Designing a minibinder against a Bacillota ABC transporter ATP-binding protein

This site on the ATP-binding protein of a Bacillota ABC transporter posed a problem of mixed chemistry. A binder had to cover hydrophobic side chains spread over helices, strands and proline-rich loops while accommodating the polar groups among them. All structures and binding effects described here were inferred by computation, not observed.

Target sequence: MLEVRNINYRYGRNEVLHNVSFKVEQGEFVCVLGPNGSGKTTLLKNILGLLTPDTGTVLIEGEDVRKMPPSKLAKIIGYIPQAHTPPFPFRVFDVVLMGRAPYLTSLSVPSDEDERIAYESLEELNITRLKDKPYTEISGGERQLVLIARALAQKPKILVMDEPAASLDFGNQSLFLEYMRTICDKGMSILMVTHDPHHALFCADKVVMLKNGRIVKMGPPQTTIEGDTMREIYRTDVRVARIKLSEKRTITVCVPVPSLLKTC

Starting binder, 84 residues in three helices: MKKKKKKKEEKDEEDFEEIVSLFNRILDLLLSMPNSPAMEKKQKKFIKFYRRFLKAIKEGDYEPFEELLPDLKELYEELKELLQ

Each mutant was made from the template, meaning the best design at that point. Replacements always refer to the binder.

V20→I/L31→I/S32→L was predicted to bind more weakly than the template. Binder V20 had rested on target A101, L31 on target P81, P86 and L147, and S32 on target Y79. The mutant could not be placed reliably, so contacts did not explain the loss, and no single replacement could be blamed.

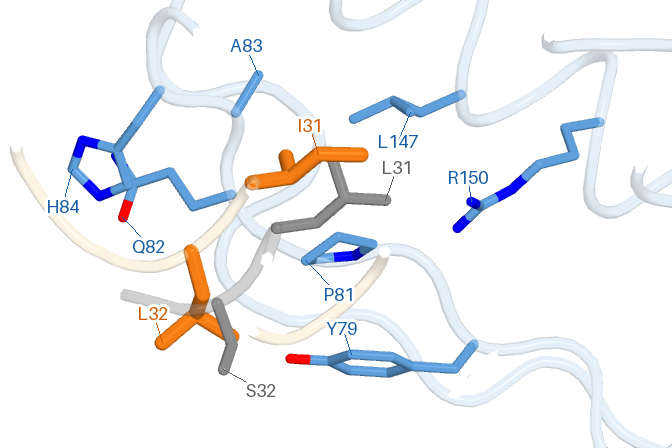
L31→I and S32→L near target Y79, P81 and L147, with old side chains gray, new ones orange and target residues blue. Throughout, dashed lines are the polar contacts of just the one model drawn; some don't hold up in repeat predictions, and the text doesn't count them.

Taken alone, Y50→H appeared likely to bind about as tightly as the template. The tyrosine, on helix 2, had lain against target F90 and M98. The smaller histidine only grazed them, and binder I47 lost contact with target F88, suggesting some tolerance for looser packing here. Y50 stayed.

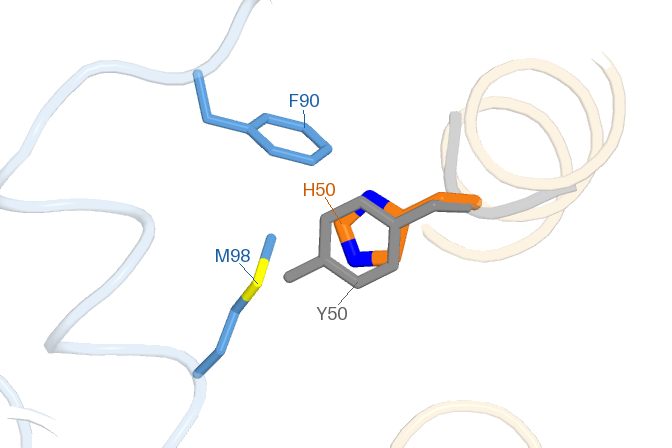
Y50→H beside target F90 and M98.

In silico, E13→L/S32→D/F46→Q lowered affinity sharply. The original residues had touched target L107, Y79 and F88, respectively, and no dependable bound arrangement emerged for the mutant. Burying a charge near target Y79 or taking an aromatic partner from target F88 could each have been costly, but the effects were not separated.

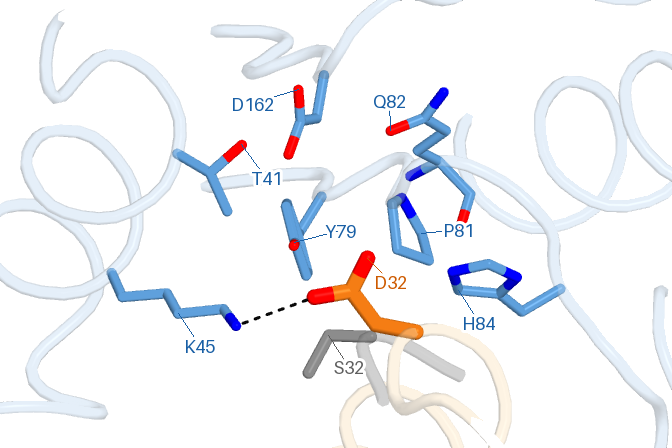
S32→D near target T41, K45 and Y79.

For E13→K, modelled binding showed essentially no change from the template. Lysine leaned on target L107 as glutamate had. Tolerance of the charge reversal suggested that this helix 1 contact relied on the aliphatic stem common to both. E13 was retained.

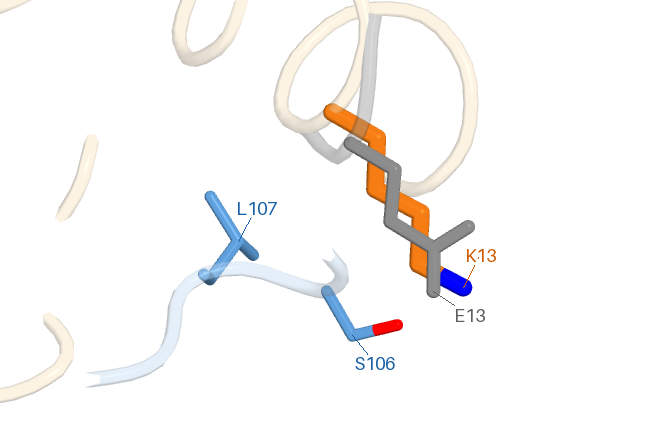
E13→K beside target S106 and L107.

The computed effect of S21→A/N24→H/L27→M on binding was favorable. Binder A21 gave up serine's hydrogen bond to the backbone of target S71 but sat against target P70 and S71. Where N24 had hardly reached the surface, H24 met target P102 and hydrogen-bonded to target Q154. M27 kept leucine's contacts with target F88 and R150 and extended to V95 and M98. The longer reach of histidine and flexible methionine plausibly filled space under helix 1, although credit belonged to the set. This mutant became the template.

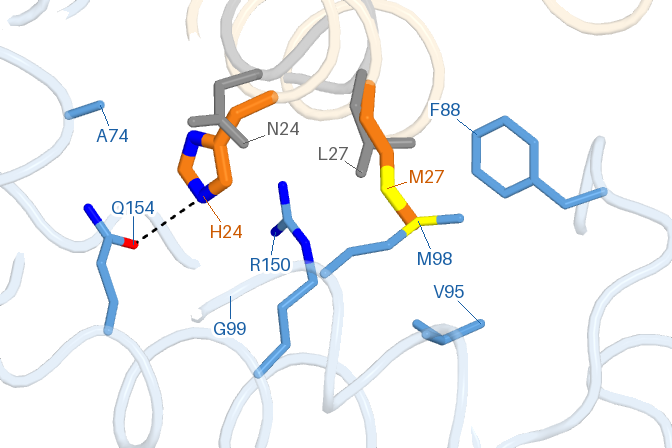
N24→H and L27→M among target F88, V95, M98, R150 and Q154.

F16→Q/L30→I/Y62→F was predicted to be affinity-neutral. Binder F16 had covered target L104, T105 and L107, whereas glutamine touched only L107 and hydrogen-bonded to its backbone. I30 reached target P86 as well as F88, and F62 stayed on target L107. Elsewhere, binder I57 gained target S108 and V109, while binder F65 left L107. Gains and losses may have cancelled, and the template was unchanged.

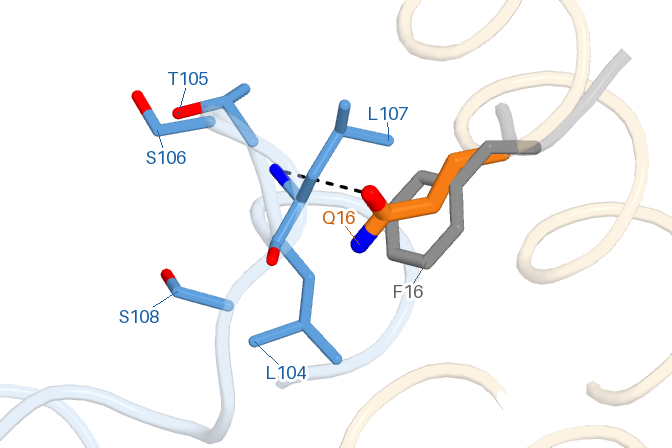
F16→Q beside the target stretch from L104 to S108.

Against the template, D12→Y/Q43→V/L72→V gave stronger predicted binding. Binder Q43 had touched target P87, and valine added F88, a reasonable match of a compact nonpolar group to two rings. Y12 merely brushed target L107, where aspartate had made contact, and position 72 had no lasting target contact before or after. Binder S32 also left target Y79. V43 offered the most visible explanation but was never tested alone, and all three replacements were carried forward.

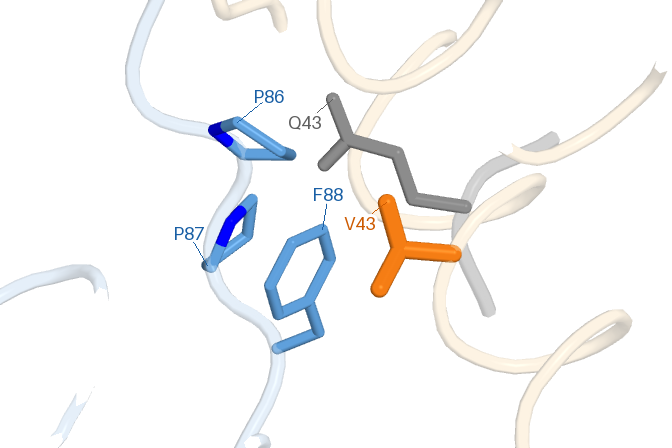
Q43→V beside target P86, P87 and F88.

The V20→R/D28→V mutant was expected to bind far less tightly than the template. Arginine spread beyond valine's contact with target A101 to P102 and L104, hydrogen-bonding to the backbones of A101 and L104. V28 still touched target Y79 but lacked aspartate's salt bridge to target R150. Binder H24 also lost its contact with P102 and a backbone hydrogen bond to R150. Leaving that target arginine without a countercharge was a likely cost, though crowding at position 20 could also have contributed.

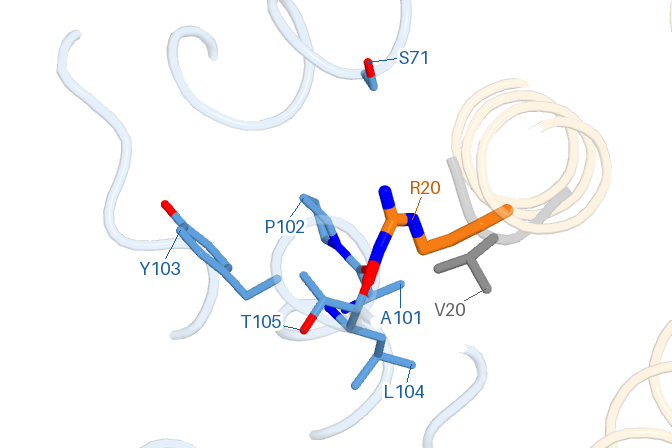
V20→R near target A101, P102 and L104.

In the calculations, I47→V left affinity about where it was. Both side chains rested on target P89, so isoleucine's extra carbon seemed dispensable. Binder L30 and F46 picked up target F88 and binder K80 left target L50, among shifts that brought no clear net benefit. The replacement was not kept.

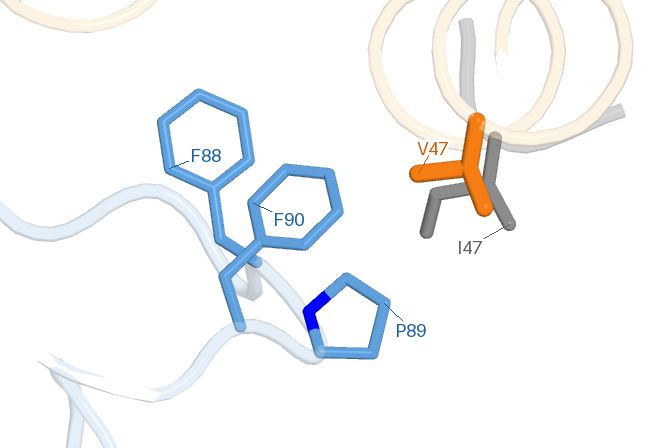
I47→V beside target F88, P89 and F90.

L29→A was a predicted improvement on the template and was adopted. Leucine had pressed on target L50, which alanine scarcely reached. Meanwhile binder H24 gained target A74, and binder R25 gained target P70 and L73, although backbone hydrogen bonds to target R150 and H84 and the contact of binder M27 with target F90 were lost. Removing bulk may have let helix 1 settle more comfortably.

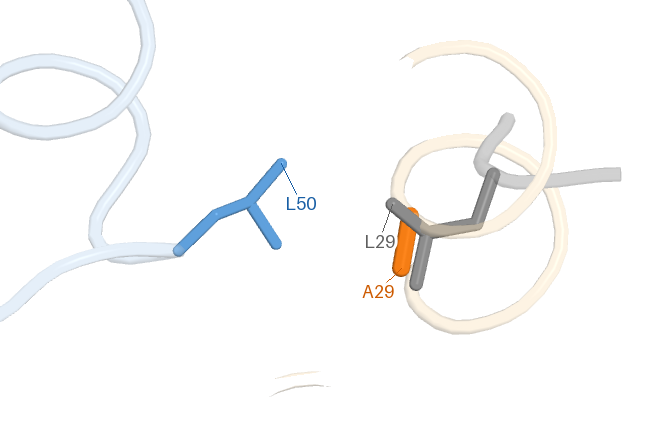
L29→A beside target L50.

The modelled effect of N35→D/K80→R/Q84→Y on binding was unfavorable. Binder position 35 remained at the fringe of target H84 and T85. R80 exchanged lysine's contact with target L50 for hydrogen bonds to target T52 and the G49 backbone, and Y84 settled on target Y9, which glutamine had only skimmed. These contacts did not explain the decline, and the template stood.

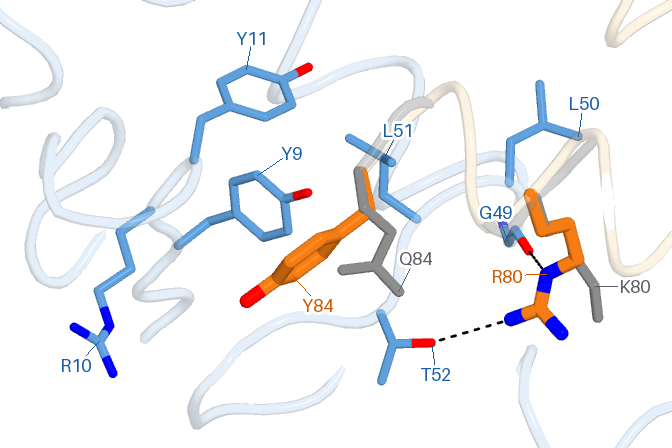
Q84→Y and K80→R near target Y9, G49, L50 and T52.

S32→I/I47→A was computed to be affinity-enhancing. Serine had touched target Y79 and made a backbone hydrogen bond with target K45. Isoleucine nestled among target T41, L44, K45 and Y79, while A47 preserved contacts with target P89 and F90. Binder A29 and Y76 also gained target L50, and binder L31 gained target Y79. Nonpolar filling at position 32 was a plausible cause, but it was not isolated. The earlier loss with leucine there suggested that shape or the accompanying residues also mattered. Both replacements entered the template.

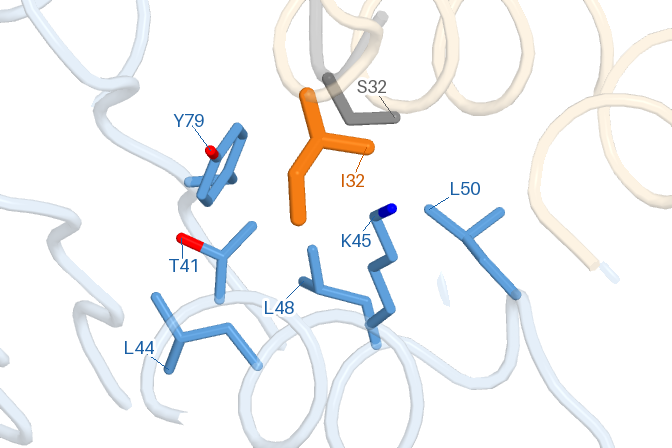
S32→I among target T41, L44, K45 and Y79.

Compared with the template, F16→W/F46→L/A47→V had weaker predicted binding. Tryptophan kept target L107 and S108 but lost L104 and T105. L46 hardly met target F88, whereas phenylalanine had engaged both F88 and F90, and V47 held target P89 but lost F90. Since valine had been tolerated at position 47 before, the phenylalanine replacements were the likelier causes. None was kept.

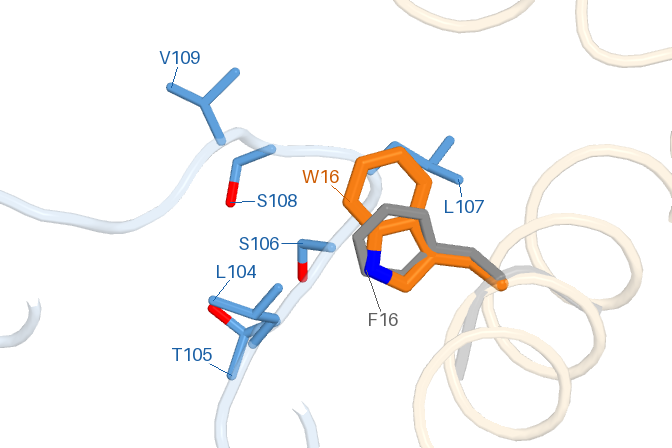
F16→W beside the target stretch from L104 to V109.

On its own, M39→L was expected to bind about as tightly as the template. Methionine had spanned target P86 and P87, while leucine touched only P86, and binder E40 and V43 also lost P87. New hydrogen bonds from binder N35 and R51 to the backbones of target H84 and P89 may have compensated. M39 stayed.

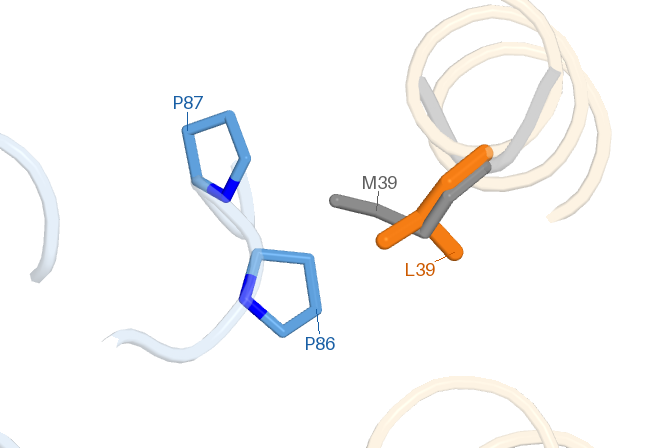
M39→L beside target P86 and P87.

The best design overall carried D12→Y/S21→A/N24→H/L27→M/L29→A/S32→I/Q43→V/I47→A/L72→V. It was predicted to bind far better than the starting binder, with a confidently modelled interface.

Final sequence: MKKKKKKKEEKYEEDFEEIVALFHRIMDALLIMPNSPAMEKKVKKFAKFYRRFLKAIKEGDYEPFEELLPDVKELYEELKELLQ

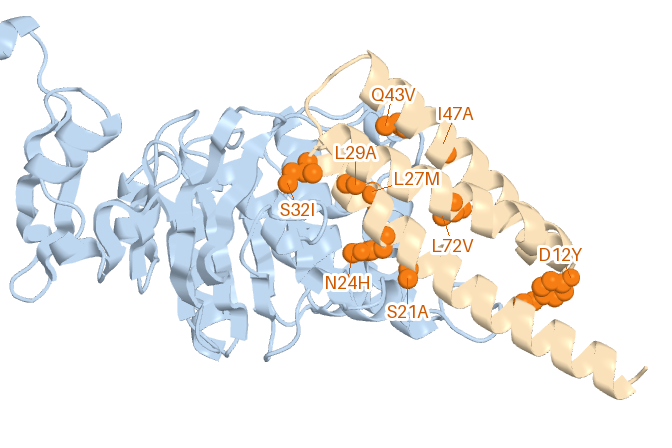
The final complex, with the target pale blue, the binder pale orange and side chains that differ from the start as orange spheres.

The predictions favored an interface carried mainly by binder helix 1, with selected polar contacts amid nonpolar packing. Its polar anchors were an acid at position 28 for target R150 and histidine at 24 for target Q154. Around them lay methionine at 27 toward target F88 and M98, leucine at 31 and isoleucine at 32 beside target Y79, and small side chains at 20, 21 and 29. Of the adopted replacements, only alanine at 29 was shown to help by itself. On helix 2, the predictions favored compact nonpolar residues at 43 and 47 and phenylalanine at 46 over the target loop from P86 to F90. Binder positions 13, 39 and 50 each tolerated a replacement.

The changes to avoid, all inferred from combined mutants, were removing the acid at 28, enlarging position 20, placing an acid at 32 and giving up the aromatic ring at 46. Extra hydrogen bonds were no guarantee of better predicted binding.